Nanobody replacements at the surface of a bacterial SCP orthologue domain-containing protein

The target, from Actinospica acidithermotolerans, may be a single domain of the full protein: MDRKELAAAVRESVRAFAQKVPGRSVELRVPPFVAVQCVEGPRHTRGTPPNIVETDAATWLALADGSLVWADAIADGRVRASGPRSDLSAFLPL

The starting binder is a 122-residue nanobody: QVQLQESGGGLVQAGGSLRLSCAVSGSSVSSYIMGWYRQAPGKQREFVASIFRGGYTLYRDSVKGRFTISRDNAKNTVYLQMNSLKPEDTAVYYCNAMDVAGLRAADIKDYWGQGTQVTVSS

Predicted starting complex, target first:
């Protein structure tokens, strides 16, 4: 797998997610490729827990594609989701 | 063993249309994120379009509204309909099948076709 093709798939799908679920309450991170803000709600403010979803490229693409269910990804430690608005299960797959 | 065979390339005048086909054998097209990439001489291969297993489509910004990716599961084939072609669309177009069932990014497996040439003259 060439890193550039993987990066393109990840960046384009994360951007698509942010367009379908716009907002500034959750940061979706797929390092090292991309991070976006998404999901309606109050913006993170200093002194409160941030809403962060972090995962790797393979996990993100599987969630976006529907080959992996959010609950399984959480249970298997493939997604780190922190904060009260960080459950993205209702918005996946794309 | 999964094999991909592109067809439908050729010479076309600017503003014209072509439909590329990617026939998949050895596996079901519905098992993959299917995609089209292109490479012009002296340039790196770049993303064009993809279709996810659930049918969601993604496009490079420069082709949105002109290109349409589609999938026919019964024929085990993916298509790229290319309309309003421009000279900058000239490239070898490659079909890609990406298996995202791996545990890590290094475990993602993909398969490539041999490519089909698209040449757009002004």
């Amino acid at each position: 797998m060439d890193r550039k093709e993987l990066a393109a798939a990840v960046r384009e799908s994360v951007r698509a997610f942010a367009q379908k679920v716009p907002g500034r309450s959750v940061e979706l991170r797929v390092p090292p490729f991309v991070a976006v803000q998404c999901v309606e709600g109050p913006r993170h403010t200093r002194g409160t827990p941030p809403n962060i979803v972090e995962t790797d490229a393979a996990t993100w693409l599987a969630l976006a594609d529907g080959s992996l269910v959010w609950a399984d990804a959480i249970a298997d430690g493939r997604v780190r989701a922190s904060g009260p608005r960080s459950d993205l299960s209702a918005f996946l797959p794309l | 063993q999964v094999q991909l065979q592109e067809s439908g390339g050729g010479l076309v005048q600017a503003g014209g249309s072509l439909r590329l086909s990617c026939a998949v054998s050895g596996s079901s097209v519905s098992s993959y994120i299917m995609g089209w990439y292109r490479q012009a001489p002296g340039k790196q291969r770049e993303f064009v379009a993809s279709i996810f297993r659930g049918g969601y489509t993604l496009y490079r910004d420069s082709v949105k509204g002109r290109f349409t990716i589609s999938r026919d599961n019964a024929k085990n084939t993916v298509y790229l309909q290319m309309n309003s072609l421009k000279p900058e669309d000239t490239a070898v177009y490659y079909c890609n099948a990406m298996d995202v069932a791996g545990l890590r990014a290094a475990d993602i497996k993909d398969y490539w076709g041999q490519g089909t040439q698209v040449t757009v003259s002004s």

Residues are numbered sequentially along each chain, without an antibody numbering scheme. The site is largely helical, comprising target residues from K4 to A16 and from A57 to D65, along with nearby loops. It mixes the acidic E5, E12 and D65 with nonpolar residues such as L6, L61 and L94. Initially, the binder's framework lies along the first stretch, CDR2 sits around target D65, and CDR3 reaches both stretches.

All structures and effects reported here come from computational prediction, not measurement. Each candidate carries replacements in the binder and is compared with the baseline, the best design up to that point.

(1) G54D and Y56T alter CDR2, where G54 grazes target D65 and Y56 rests against target A16 and L94. Predicted affinity decreases sharply, and the baseline stands. The candidate has no reliable pose, so its contacts cannot be assigned. A carboxylate near target D65 could be repelled, but that effect cannot be separated from removing the aromatic ring.

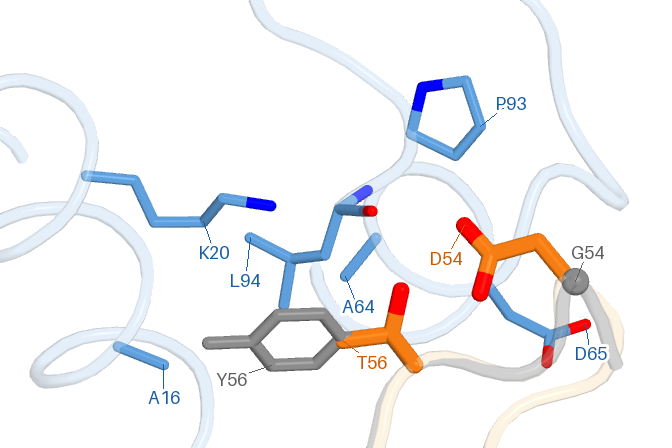
G54D and Y56T laid onto the baseline's pose near target A16, D65 and L94, with old side chains gray, new ones orange and target residues blue. Dashes in these pictures mark polar contacts in a single prediction; the text follows the consensus of the predictions, so the two can differ.

(2) G54N replaces the same glycine at the edge of target D65. It is predicted to boost binding and enters the baseline. N54 packs against D65, while binder R53 exchanges a backbone hydrogen bond to D65 for a hydrogen bond to target S67. A neutral amide plausibly adds contact with the acidic residue without repelling it.

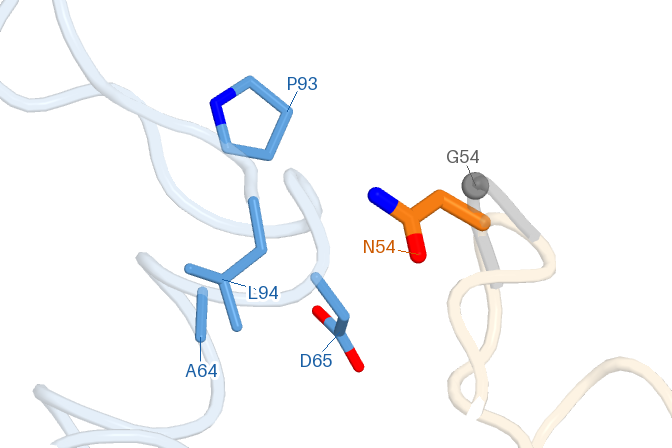
G54N beside target A64, D65, P93 and L94.

(3) Y56L replaces the tyrosine lying on target A16 and L94, and K109W replaces a CDR3 lysine that only brushes target M1. Predicted affinity decreases, so neither is kept. L56 retains L94 but loses A16, W109 finds no consistent partner, and binder M98 leaves target M1. Either replacement could be responsible.

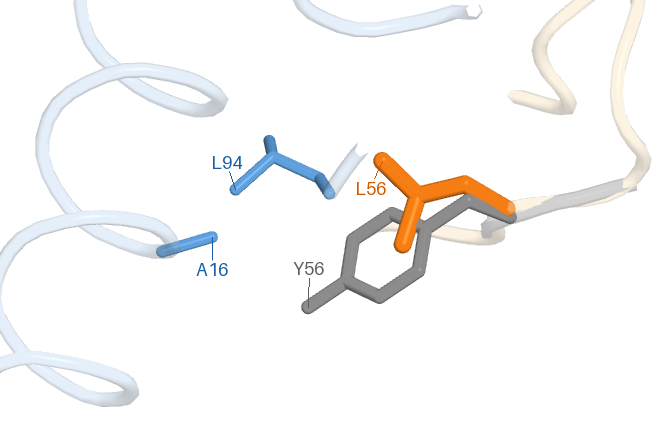
Y56L with target A16 and L94.

(4) Y56F removes the hydroxyl from the ring over target A16 and L94, while L103P changes a CDR3 leucine that skims target D56, T59 and R78. The pair is predicted to boost binding, and both are carried forward. F56 preserves the ring's contacts, and the backbones of binder P103 and A105 hydrogen-bond to target R78 and R3, respectively. Proline may steady the loop, although its contribution is not isolated.

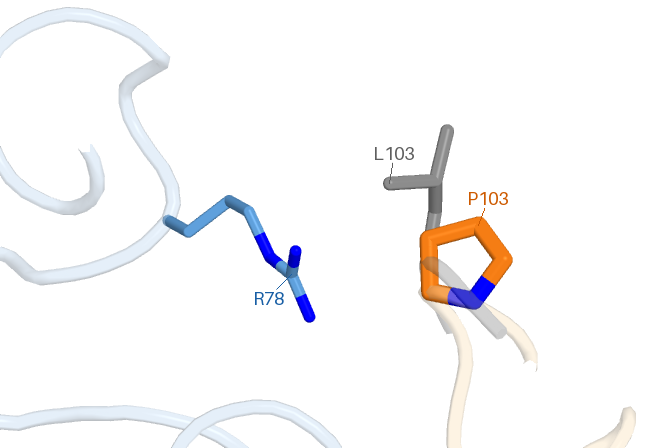
L103P next to target R78.

(5) F56V shrinks the side chain that covers target A16 and L94. Predicted affinity is essentially unchanged, and F56 stays. V56 reaches L94 alone, and elsewhere binder R53 loses its hydrogen bond to target S67. Neither that bond nor the A16 contact appears essential, so losing A16 is an unlikely sole explanation for candidate 3.

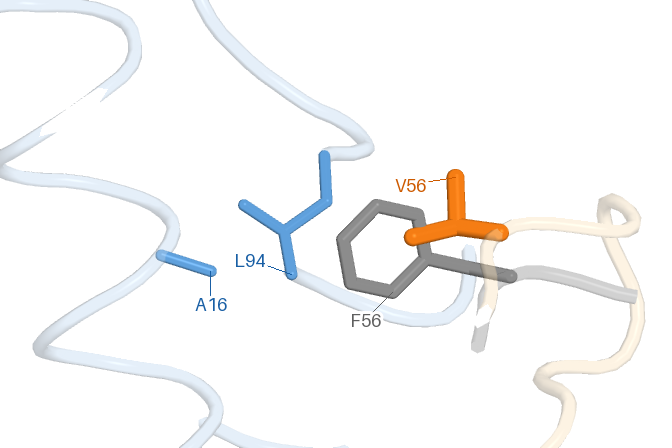
F56V with target A16 and L94.

(6) R53M replaces the CDR2 arginine that forms a salt bridge with target D65 and a hydrogen bond with target S67. It comes with Y59D, at a tyrosine marginally touching target E12. Together they are predicted to diminish binding greatly, and both are dropped. M53 packs on D65 and hydrogen-bonds to it through its own backbone, but cannot form the salt bridge. D59 remains at the fringe of E12. Lost charge pairing and added negative charge near an acidic surface are both plausible causes.

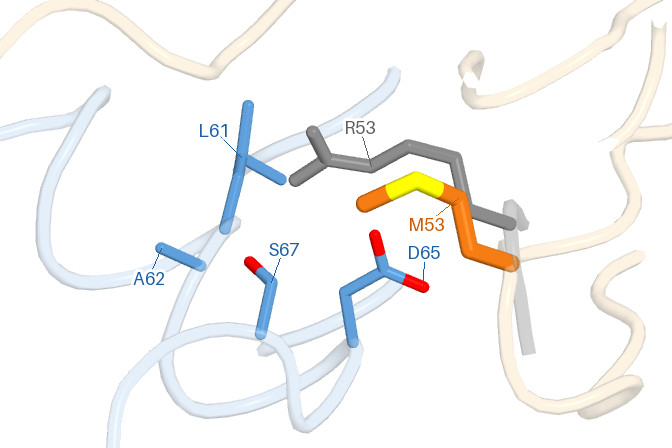
R53M among target L61, A62, D65 and S67.

(7) N54Y and F56V are combined. In the baseline, N54 packs on target D65 and hydrogen-bonds to its backbone, while F56 covers target A16 and L94. Predicted affinity holds about level, leaving the baseline in place. Y54 lies against target P93 instead, and V56 keeps only L94. Since F56V alone is also neutral, the new packing may compensate for the asparagine's contacts.

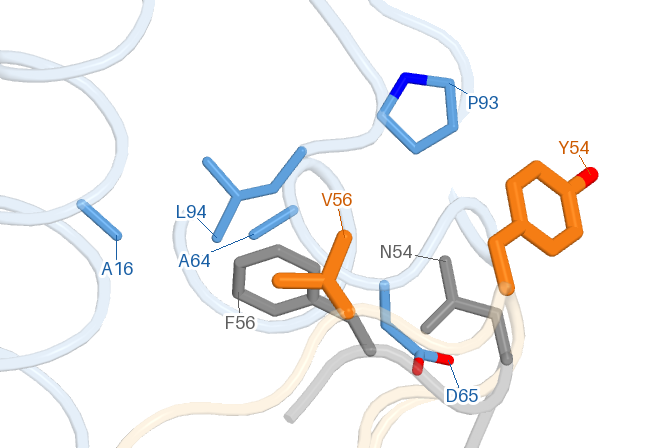
N54Y and F56V near target A16, D65, P93 and L94.

(8) M98K puts a charge in CDR3 where methionine packs against target E5, L6 and A9. A large decrease in predicted affinity follows, and M98 is retained. K98 gives up those contacts and touches target M1, forming no salt bridge with E5. The position probably needs a nonpolar side chain to lie against L6 and A9, despite the acid nearby.

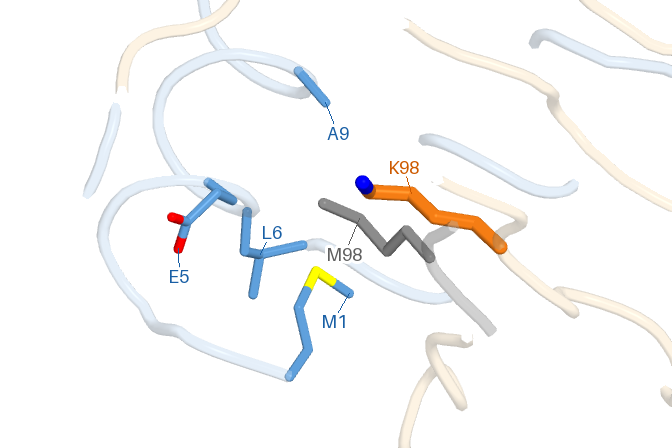
M98K with target M1, E5, L6 and A9.

(9) G102H adds a side chain to a CDR3 glycine that has only glancing contact with target A58. No appreciable change in binding is predicted, and the baseline keeps glycine. H102 merely grazes target R78, which suggests that this side chain lies mostly outside the interface.

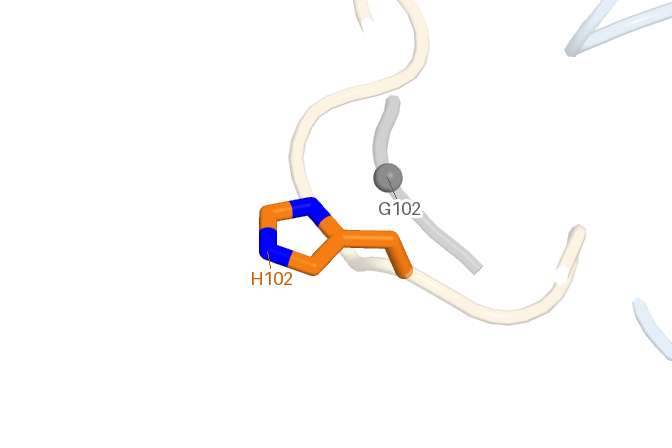
G102H, with no target residue close enough to be drawn.

(10) D110S replaces a CDR3 aspartate that packs on target M1 and sits close to the like-charged target E5. Predicted affinity increases, and S110 joins the baseline. The serine packs against E5 and hydrogen-bonds to it. Binder N96 also gains contact with E5, although binder R45 loses its salt bridge there. Relief of repulsion between the carboxylates is the likely benefit.

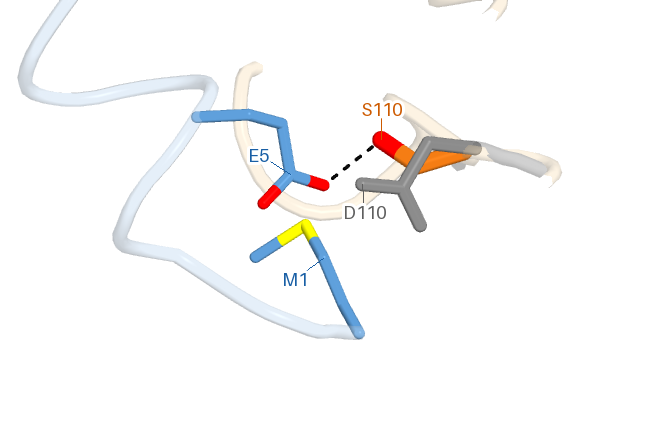
D110S beside target M1 and E5.

(11) F52H changes the CDR2 ring that lies against target S13, L61 and D65. This is predicted to diminish binding, and the candidate is set aside. H52 keeps only a faint contact with L61. The more polar imidazole is probably a poor match for this partly nonpolar patch.

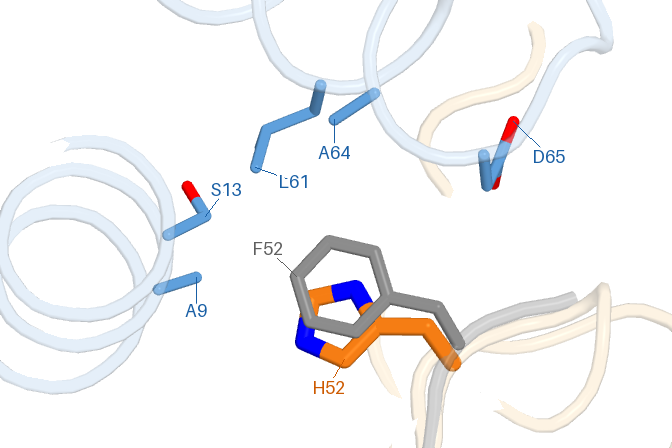
F52H among target A9, S13, L61, A64 and D65.

(12) F52L revisits the phenylalanine on target S13, L61 and D65, and A105V enlarges a CDR3 alanine loosely adjoining target R3, D56, A57 and A58. Predicted affinity increases, and both replacements pass into the baseline. L52 packs only on D65, whereas V105 now packs on target D56 and A57. Binder Q44 gains a hydrogen bond to target K4, and binder N54 loses its bond to the D65 backbone. Valine may fill spare room while leucine keeps position 52 nonpolar, but neither is tested alone.

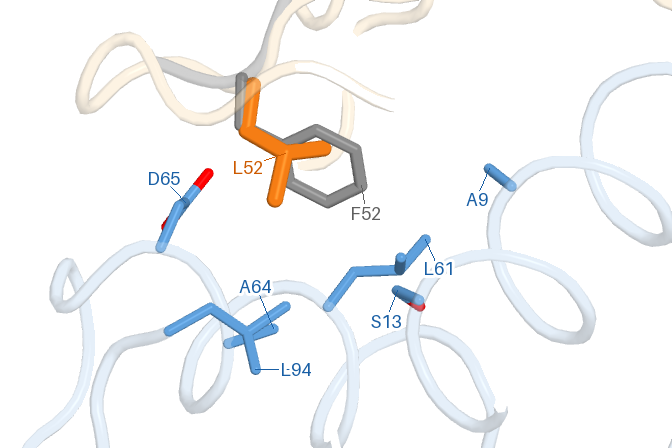
F52L with target S13, L61, D65 and L94.

(13) N54H and N96R replace asparagines that pack on target D65 and E5, respectively. Predicted affinity decreases steeply, and neither is adopted. H54 adds packing on target P93 and hydrogen bonds to the backbone of target A64 and L94. R96 stays against E5 without a salt bridge, while binder S110 loses contact with E5. Crowding by arginine may outweigh the histidine's new contacts, though the pairing leaves this uncertain.

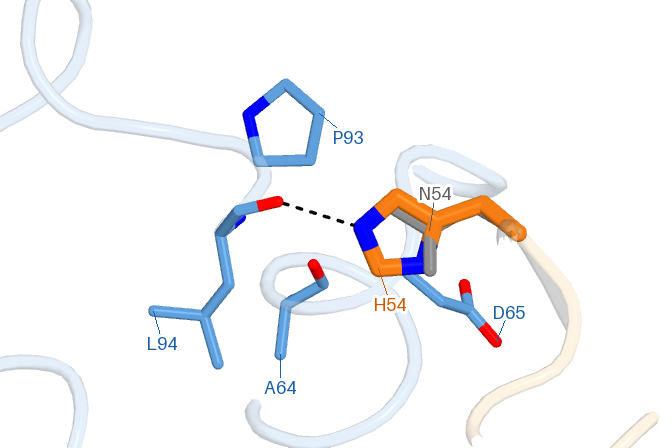
N54H beside target A64, D65, P93 and L94.

(14) N54T changes the asparagine on target D65, and R104Y changes a CDR3 arginine that hardly reaches target A58. The combination is predicted to diminish binding, so the baseline remains. T54 packs on target D65 and P93 and hydrogen-bonds to the backbone of target L94, while Y104 stays peripheral. Binder N96 loses target E5, and binder V105 loses target A57. With both gains and losses, the contacts offer no clear explanation.

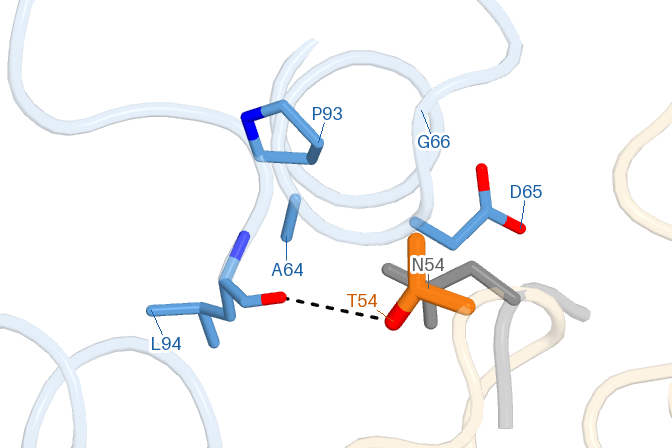
N54T near target D65, G66, P93 and L94.

(15) N96W enlarges the residue against target E5, and P103I replaces a proline now only lightly touching target D56, A58 and R78. Predicted affinity decreases, and both are discarded. W96 packs on E5 and I103 on R78, but binder M98 loses E5, S110 loses its hydrogen bond to E5, and V105 loses target A57. Bulk at position 96 or loss of the proline's rigidity could unsettle CDR3.

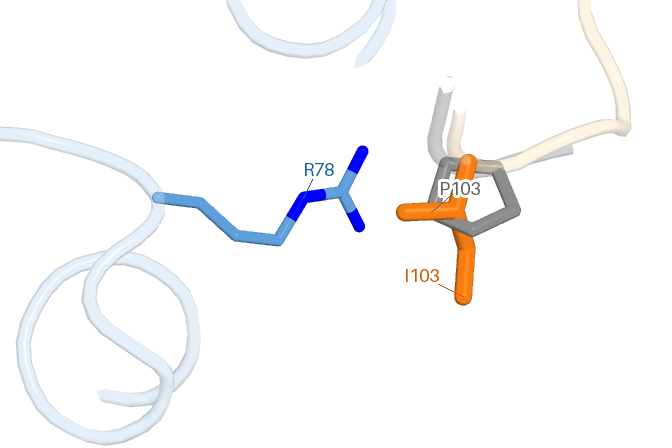
P103I next to target R78.

(16) S110L replaces the serine that packs against and hydrogen-bonds to target E5. Binding is predicted to stay much the same, and serine is retained. L110 packs on target D2 instead, and binder N96 and M98 also lose contact with E5. Since leucine serves about as well, the gain in candidate 10 probably owes more to removing the negative charge than to the hydrogen bond.

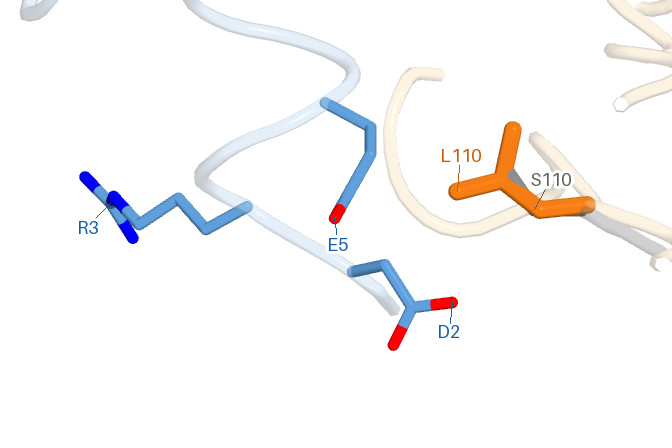
S110L with target D2, R3 and E5.

(17) N96K, made alone, replaces the asparagine against target E5. It is predicted to diminish binding severely, and N96 stays. K96 packs on E5 without forming a salt bridge, and binder M98 and S110 lose their contacts with E5. Those losses cannot be the whole cause, since candidate 16 tolerates similar ones. Taken with the arginine and tryptophan candidates, the result suggests little room for a larger side chain, and an unpaired charge may add to the cost.

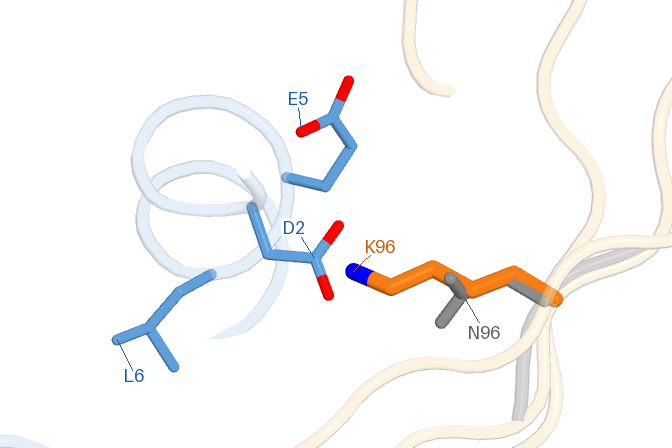
N96K beside target D2, E5 and L6.

(18) V105N and I108T make CDR3 more polar. V105 packs on target D56 and A57, while I108 packs on target L6 and A58 and hydrogen-bonds through its backbone to target R3. Predicted affinity decreases, and the baseline is unchanged. N105 only grazes D56, T108 only grazes L6, and the bond to R3 disappears. Lost nonpolar packing is the likely cause, though its division between the replacements is unknown.

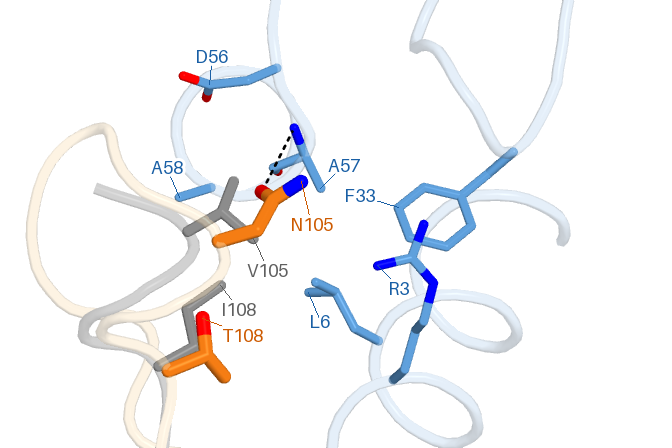
V105N and I108T among target R3, L6, D56, A57 and A58.

The best design overall is candidate 12, which carries F52L, G54N, Y56F, L103P, A105V and D110S. Its predicted affinity is far higher than that of the starting nanobody, and its interface is modelled with confidence.

Final sequence: QVQLQESGGGLVQAGGSLRLSCAVSGSSVSSYIMGWYRQAPGKQREFVASILRNGFTLYRDSVKGRFTISRDNAKNTVYLQMNSLKPEDTAVYYCNAMDVAGPRVADIKSYWGQGTQVTVSS

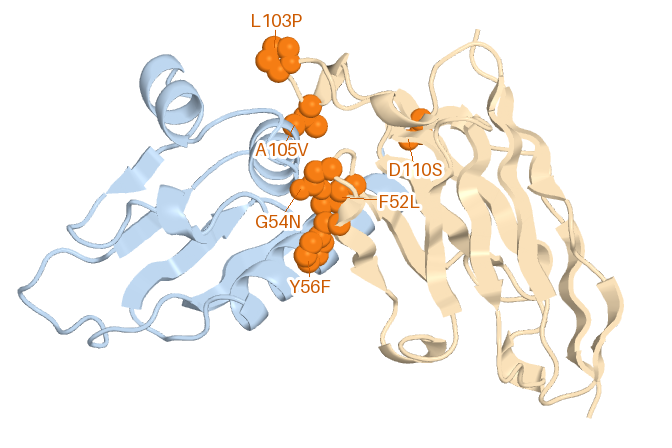
The final complex, with the target pale blue, the binder pale orange and side chains that differ from the start shown as orange spheres.

Around target E5 and L6, the predictions favor a nonpolar methionine at binder position 98, a compact neutral residue at 96 and an uncharged residue at 110. Lysine at 96 or 98 and aspartate at 110 are best avoided. With less certainty, because the replacements are paired, they favor nonpolar V105 and I108 against target L6 and D56 to A58. Binder Y37, W112 and Q44 cover target E5 and K4, F47 and L58 flank target E12, and binder D61 pairs with target R15, but none of these is varied.

Around target D65, the predictions favor a nonpolar residue over histidine at binder position 52 and asparagine over glycine at 54, where tyrosine also seems tolerated. Position 56 accepts phenylalanine or valine against target L94. Paired replacements further suggest keeping the R53 salt bridge and avoiding acidic residues at 54 and 59. Overall, the predictions favor well-fitted nonpolar and neutral side chains on this acidic surface, with positive charge only where it can form a salt bridge.